# A nanobody against a DUF1987 protein

An aspartate sits midway along a helical patch of the target, a DUF1987 domain-containing protein from Bacteroidales. Around it lie other acidic residues, two isoleucines, a glutamine and a histidine. The structures and binding effects below, however plausible, are computed rather than measured.

Target: MDTLKIEEKLDSPMVFADAQNGYFEIKGKSLPEDAVEFYTPLDKYVAEYIKNPQPKTVFNLKLEYLNTSSSKKILDIISHFEKLPSQGYEVELNWYHRDDDQDMIDEGIEFAHMTTLKVNFIAEQ

Starting nanobody: DVQLVESGGGLVQAGGSLRLSCAASGFTIGDASNYWGRQAPGKGREWVSGILAGSGLTAYASSVKGRFTISRDNAKNTLYLQMNNLKPEDTALYYCAKSKGRRSRGSYWGQGTQVTVSS

Predicted structure:
């Protein structure tokens, strides 16, 4: 599978997906006008990836802001990975946050409660 | 006025346990999101654990997950951090914080309690 790259814009995040290395990243502000349309390429990429995943998958969520429609779509995408641990694959899901951004910390806590995956909280300066 | 007063720090050997307390006044602890943070010498502040207003959902930094437990006692208006299997890298000034809510950087926090873990 080729890599998926979506450039970061003012109101939509960077998306990077690399099946050969088991690496996924979303970075920036997620406020797309149509979250379904924006995230469909990543959703399709992940749906194909999980058919033959790497032994370890890393998914980094480096979000500065996240609206409700984006949160729902990201959780749908993450749900594809939820069966992998029981199949013997390692999934590392990382929620990056600034220590002074309490709204994003709270969003991360809610996010972690809505998935069966282990969510790691990683502080940034 | 909002006040947060931490206590329970001290010197402990690696593998030991401590329980930190954060006595709150000027607000009801269950009505706000509350956090424990820490600052080691020469390092920036690190979020350690949080508990959400209302729901009480909790989360932990990966470095402490499985070893630390955040809780609150609404009757005593107090936040707790149970710290087990302490390691030298846990040495830091520990402080509790209250969110002002919404996209505010102006958290209320206490002055901290020192935890020192010897090897």
């Amino acid at each position: 599978m080729d890599t998926l790259k979506i450039e970061e814009k003012l109101d939509s995040p960077m998306v990077f997906a690399d099946a050969q290395n088991g690496y996924f990243e979303i970075k920036g502000k997620s406020l797309p006008e149509d979250a379904v349309e924006f995230y469909t390429p990543l959703d399709k990429y992940v749906a194909e990836y999980i058919k033959n995943p790497q032994p370890k998958t890393v998914f980094n969520l480096k979000l500065e802001y996240l609206n409700t429609s984006s949160s729902k779509k990201i959780l749908d995408i993450i749900s594809h990975f939820e069966k992998l641990p029981s199949q013997g694959y390692e999934v590392e899901l990382n929620w990056y946050h600034r220590d002074d951004d309490q709204d994003m910390i709270d969003e991360g806590i809610e996010f972690a409660h809505m998935t069966t995956l282990k969510v790691n909280f990683i502080a940034e300066q | 006025d909002v006040q947060l007063v931490e206590s329970g720090g001290g010197l402990v050997q690696a593998g030991g346990s401590l329980r930190l307390s954060c006595a709150a006044s000027g607000f009801t602890i269950g009505d706000a999101s509350n956090y424990w943070g820490r600052q080691a010498p020469g390092k920036g502040r690190e979020w350690v654990s949080g508990i959400l207003a209302g729901s009480g959902l909790t989360a932990y930094a990966s470095s402490v997950k499985g070893r630390f437990t955040i809780s609150r006692d609404n009757a005593k208006n107090t936040l707790y951090l149970q710290m087990n299997n302490l390691k030298p890298e846990d040495t830091a000034l520990y402080y509790c914080a209250k969110s002002k809510g919404r996209r505010s950087r102006g958290s209320y926090w206490g002055q901290g309690t020192q935890v020192t873990v010897s090897s």

Numbering is sequential along each chain, with no antibody scheme. Every substitution is in the binder, and each mutant is built on and compared with the working design, the best so far.

## Mutant 1

Should p.Leu52Asn with p.Ser99Leu bind worse than the starting design?

Result: Yes, it is predicted to bind worse, and is dropped. Originally, binder Leu52 in CDR2 rests against target Asp106, Ile109 and Glu110, while binder Ser99 in CDR3 meets target Gln102. The mutant cannot be placed reliably, so lost nonpolar packing is only a possible cause.

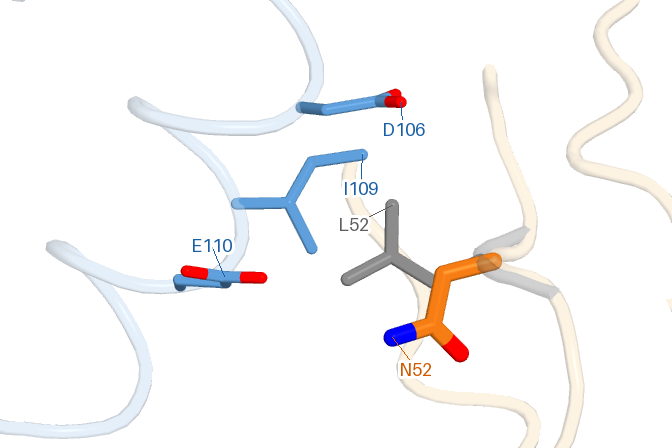
Substitution p.Leu52Asn overlaid on the earlier pose, with the old side chain gray, the new orange, and target Asp106, Ile109 and Glu110 blue. The close-ups each come from a single predicted structure, whose polar contacts are dashed; some don't hold up in repeat predictions, and the text doesn't count them.

## Mutant 2

Which way does p.Tyr35Asn shift affinity?

Result: Upward, by prediction, and it is kept. In CDR1, Tyr35 lies against target Gln102 and Ile105 and hydrogen-bonds to Asp106; asparagine bonds to Gln102 instead. Binder Arg45 also gains a salt bridge to target Asp99, suggesting that the smaller residue lets this design settle differently.

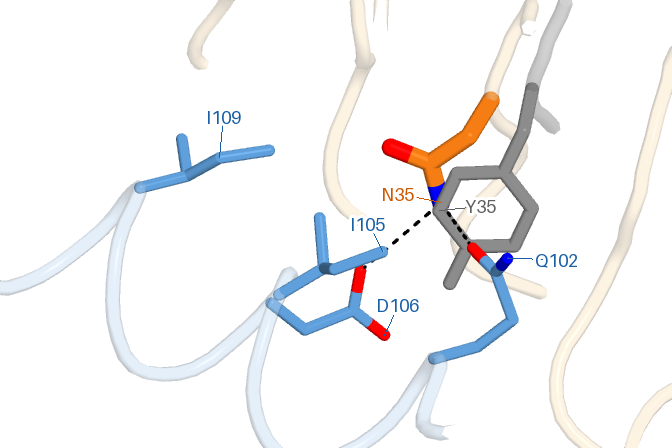
Substitution p.Tyr35Asn beside target Gln102, Ile105, Asp106 and Ile109.

## Mutant 3

Is p.Ser33Pro with p.Gly50Lys an upgrade?

Result: No, it is a predicted downgrade. Proline loses Ser33's light CDR1 contact with target Asp106. In CDR2, Gly50 only grazes target Ile109, whereas lysine presses against it, hydrogen-bonds to Gln102 and pairs with Asp106. However, the binder shifts and its Arg45 salt bridge disappears. Attractive new contacts may not repay a disturbed fit.

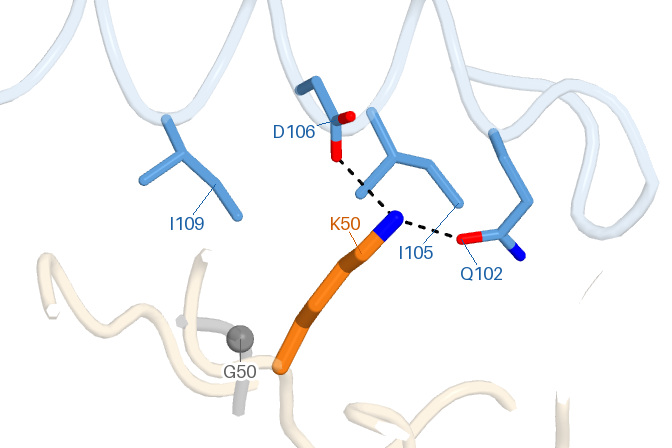
Substitution p.Gly50Lys beside target Gln102, Ile105, Asp106 and Ile109.

## Mutant 4

Should p.Asn35Leu with p.Leu52Asn weaken binding?

Result: Yes, predicted binding is far worse, with no dependable pose. Leucine cannot reproduce binder Asn35's hydrogen bond to target Gln102, and asparagine is a poorer partner for target Ile109. Either mismatch could contribute.

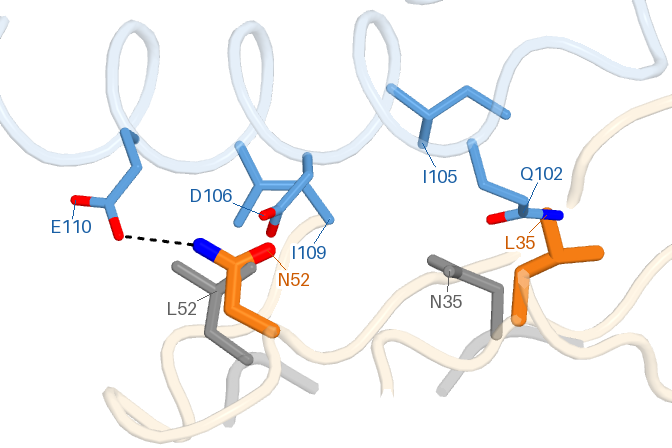
Substitutions p.Asn35Leu and p.Leu52Asn near target Gln102, Asp106 and Ile109.

## Mutant 5

In which direction does p.Gly50Pro with p.Ser99Val move affinity?

Result: Sharply downward, by prediction, and the binder's placement becomes uncertain. Proline may strain the binder backbone near target Ile109, while branched, nonpolar valine may fit poorly beside target Gln102.

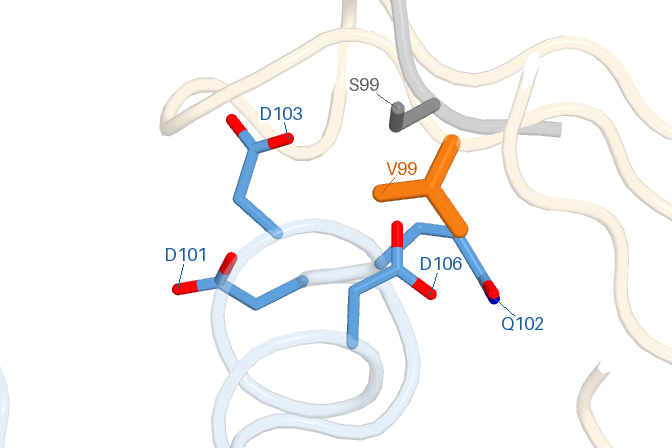
Substitution p.Ser99Val overlaid on the earlier pose, near target Gln102, Asp103 and Asp106.

## Mutant 6

Does p.Ser107Ala improve on the working design?

Result: No, it is a predicted sideways move, so serine stays. In CDR3, Ser107 only brushes target Asp100 and Gln102, and alanine sits against Gln102. The hydroxyl appears to contribute little.

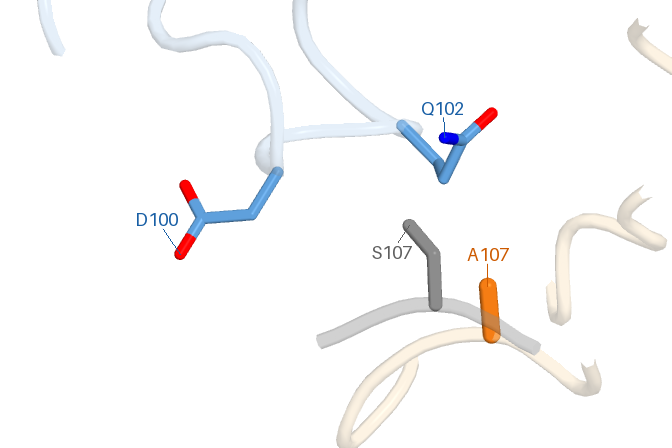
Substitution p.Ser107Ala beside target Asp100 and Gln102.

## Mutant 7

Should p.Thr58Tyr with p.Ser107Asp bind worse?

Result: No, it is expected to bind better, and both are kept. Binder Thr58's backbone hydrogen bond to target His113 gives way to tyrosine's glancing contacts with Ile109 and His113. Binder Asp107 finds no lasting partner.

Elsewhere, framework Trp47 and Ser62 gain backbone-mediated hydrogen bonds to target Asp99 and Phe121 respectively, while binder Arg45 loses its salt bridge and Ser99 its packing. The new side chains' contacts do not explain the gain; better framework seating might.

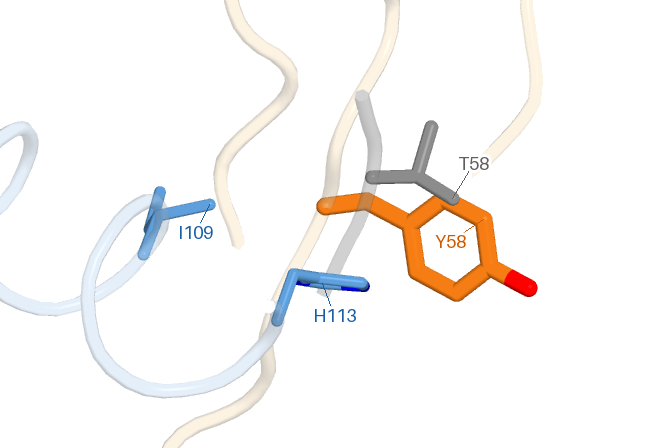
Substitution p.Thr58Tyr beside target Ile109 and His113.

## Mutant 8

Where does p.Asn35Tyr with p.Ser99Arg take affinity?

Result: Predicted affinity rises, and both carry forward. Restored binder Tyr35 trades a hydrogen bond to target Gln102 for packing against it. Where serine only skims Gln102, arginine lies along it and forms salt bridges with target Asp103 and Asp106. Positive charge plausibly suits this acidic pair, though neither substitution is tested alone here.

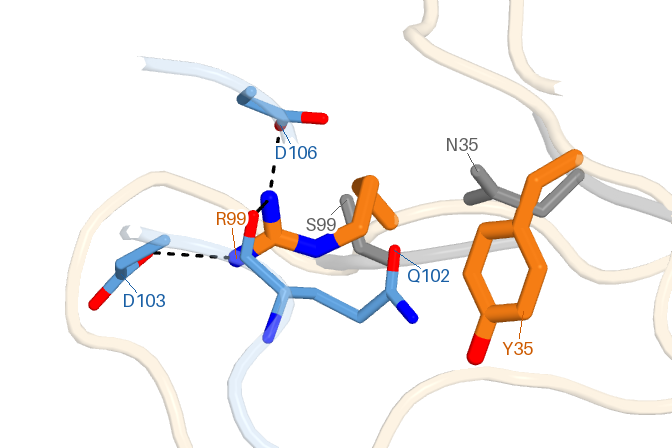
Substitutions p.Asn35Tyr and p.Ser99Arg beside target Gln102, Asp103 and Asp106.

## Mutant 9

Is p.Gly50Leu a step up?

Result: No, it is a large predicted downgrade, with no trustworthy pose. Target Ile109 looks like a natural partner for leucine, but binder Gly50 already grazes it. Together with the lysine and proline mutants, this suggests little room for a side chain.

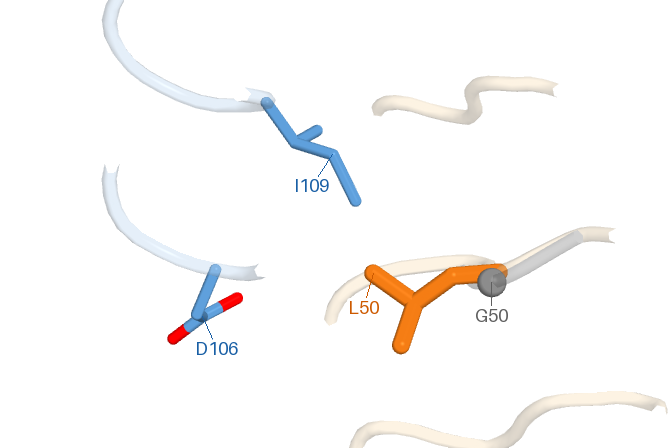
Substitution p.Gly50Leu beside target Asp106 and Ile109.

## Mutant 10

Should p.Leu57Ser with p.Arg99Tyr bind less well?

Result: Yes, far less well by prediction, and no clear binding arrangement emerges. Serine is probably too small to replace CDR2 Leu57 against target Glu110 and His113, and neutral tyrosine cannot keep arginine's salt bridges.

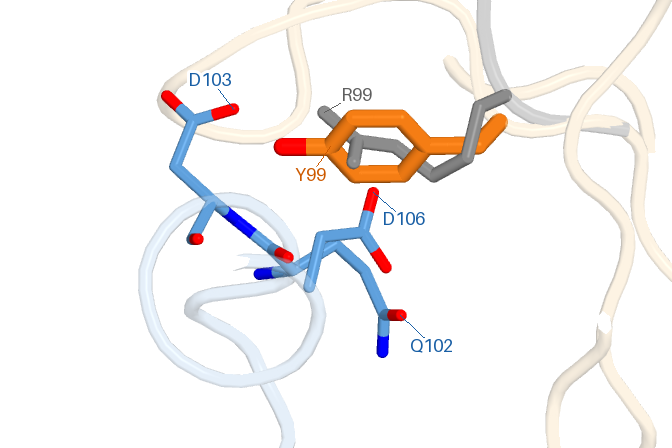
Substitution p.Arg99Tyr overlaid on the earlier pose, near target Gln102, Asp103 and Asp106.

## Mutant 11

Which way does p.Leu52His with p.Leu57Ile shift affinity?

Result: Computed affinity drops steeply, leaving the pose uncertain. The two binder leucines cover the target helix from Asp106 to His113. Histidine adds polarity and isoleucine branches nearer the backbone, so either might spoil that fit.

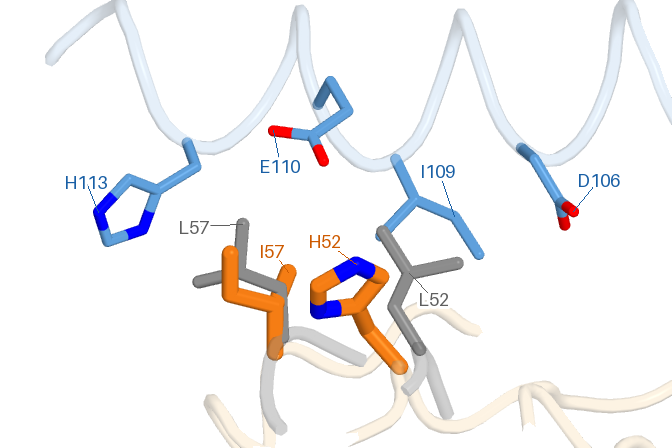
Substitutions p.Leu52His and p.Leu57Ile overlaid on the earlier pose, near target Asp106, Ile109, Glu110 and His113.

## Mutant 12

Is p.Leu57His with p.Arg99Trp an upgrade?

Result: No, it is a large predicted downgrade, without a reliable placement. Histidine puts a polar ring where leucine meets target Glu110 and His113. Tryptophan offers target Asp103 and Asp106 bulk but no countercharge. Both may matter.

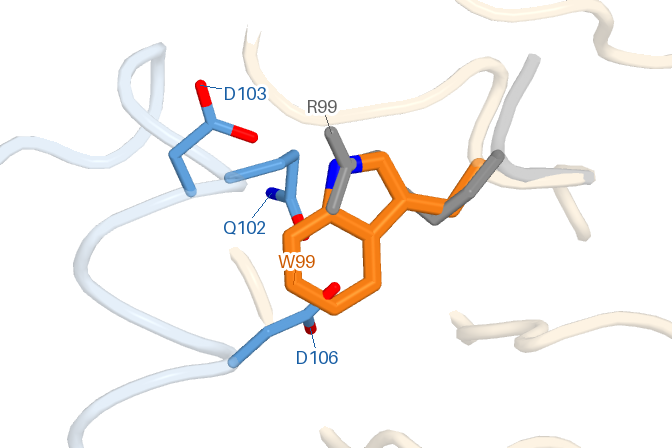
Substitution p.Arg99Trp overlaid on the earlier pose, near target Gln102, Asp103 and Asp106.

## Mutant 13

Should p.Arg99Gln with p.Arg103Val weaken binding?

Result: Yes, modelled binding is much weaker. Glutamine replaces the salt bridges with a hydrogen bond to target Asp106. Binder Arg103 hydrogen-bonds to target Tyr65 and, through its backbone, to target Asp103; valine holds neither contact. Stripping positive charge from CDR3 is probably costly against this acidic surface.

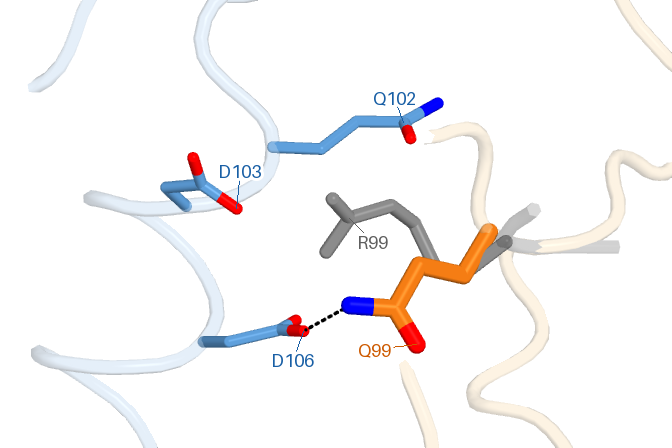
Substitution p.Arg99Gln beside target Gln102, Asp103 and Asp106.

## Mutant 14

How does affinity respond to p.Arg99Leu with p.Asp107Gln?

Result: It is predicted to fall sharply, and the pose is unresolved. Binder Asp107 hardly reaches target Gln102, so losing arginine's pairing with target Asp103 and Asp106 is the likelier cause, though it is not isolated.

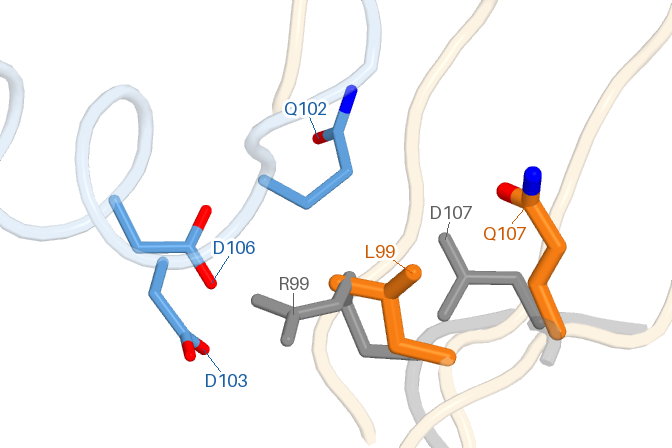
Substitutions p.Arg99Leu and p.Asp107Gln near target Gln102, Asp103 and Asp106.

## Mutant 15

Does p.Ser33His with p.Asp107Ala improve on the working design?

Result: Yes, it is a predicted upgrade, and both are kept. Histidine rests against target Asp106, which serine only brushes. Alanine, like aspartate, just skims target Gln102. Binder Tyr35 gains packing against target Asp106, and binder Gly106 a backbone hydrogen bond to target Gln102. Fuller packing, reduced negative charge or both could help.

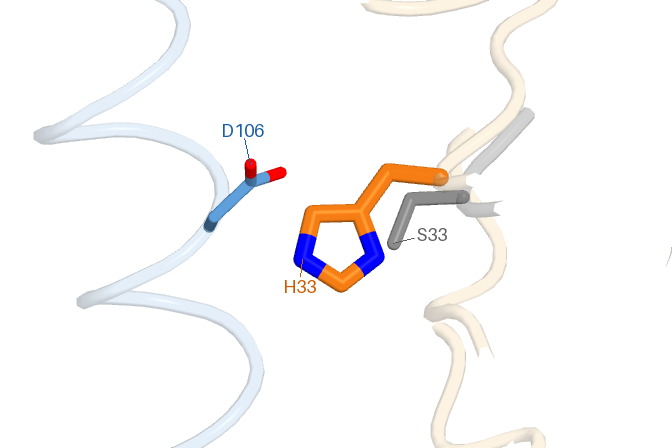
Substitution p.Ser33His beside target Asp106.

## Mutant 16

Should p.Tyr35Asn with p.Leu57Tyr bind worse?

Result: Yes, far worse by prediction. Asparagine hydrogen-bonds to target Gln102 but gives up tyrosine's packing and its bond to Asp106. Binder Tyr57 extends leucine's contact with target His113 to Ile109 and Ala112, bonding to the latter's backbone.

Meanwhile, binder Leu52, Ser62 and Arg99 lose contacts, and binder Lys65 approaches the like-charged target Lys118. Asparagine's predicted benefit in mutant 2 may depend on its neighbours, or the bulky Tyr57 may outweigh it.

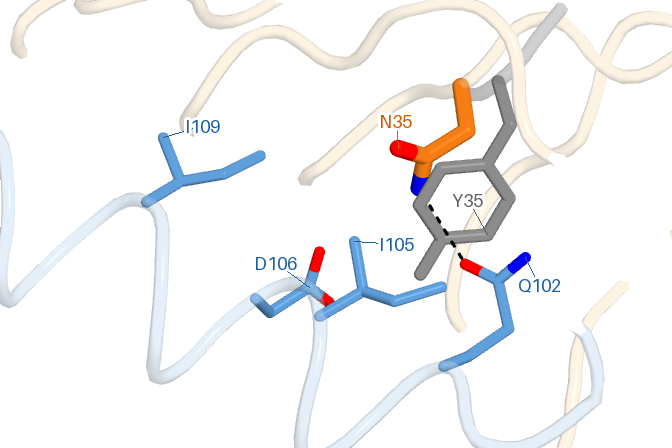
Substitution p.Tyr35Asn near target Gln102, Ile105, Asp106 and Ile109.

## Mutant 17

In which direction does p.Leu52His move affinity?

Result: Downward, by prediction, so leucine stays. Histidine retains packing against target Asp106, Ile109 and Glu110 and adds hydrogen bonds to both acids. These contacts do not explain the drop; burying a polar ring may cost more than the bonds return.

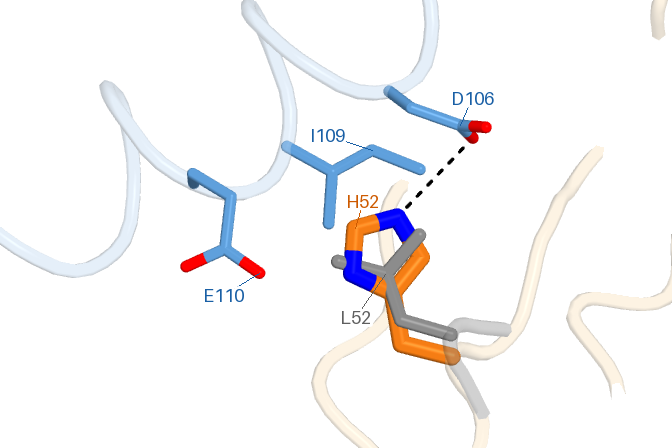
Substitution p.Leu52His beside target Asp106, Ile109 and Glu110.

## What the predictions favor

The best design is mutant 15, predicted to bind far better than the start, with a confidently modelled interface. It carries p.Ser33His, p.Thr58Tyr, p.Ser99Arg and p.Ser107Ala.

Final nanobody: DVQLVESGGGLVQAGGSLRLSCAASGFTIGDAHNYWGRQAPGKGREWVSGILAGSGLYAYASSVKGRFTISRDNAKNTLYLQMNNLKPEDTALYYCAKRKGRRSRGAYWGQGTQVTVSS

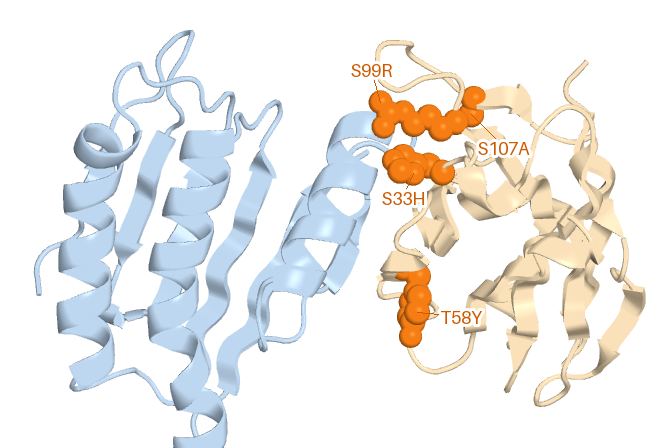
The final complex, with the target pale blue, the binder pale orange and side chains that differ from the start as orange spheres.

The predictions favor surrounding target Asp106 with binder His33, Tyr35, Leu52 and a positively charged Arg99, which also pairs with target Asp103. Nonpolar binder residues cover the adjoining surface: Leu52 and Ala59 meet target Ile109, Leu57 meets target His113, and Trp47 meets target His97, Ile105 and Phe121. Binder Ser62 bonds to the backbone of that same Phe121.

Binder position 107 appears tolerant, and the preference at 35 may depend on context. The predictions disfavor a side chain at 50 or a polar one at 52, even when it adds hydrogen bonds. They also disfavor replacing Leu57 or Arg99, although that evidence comes entirely from paired substitutions.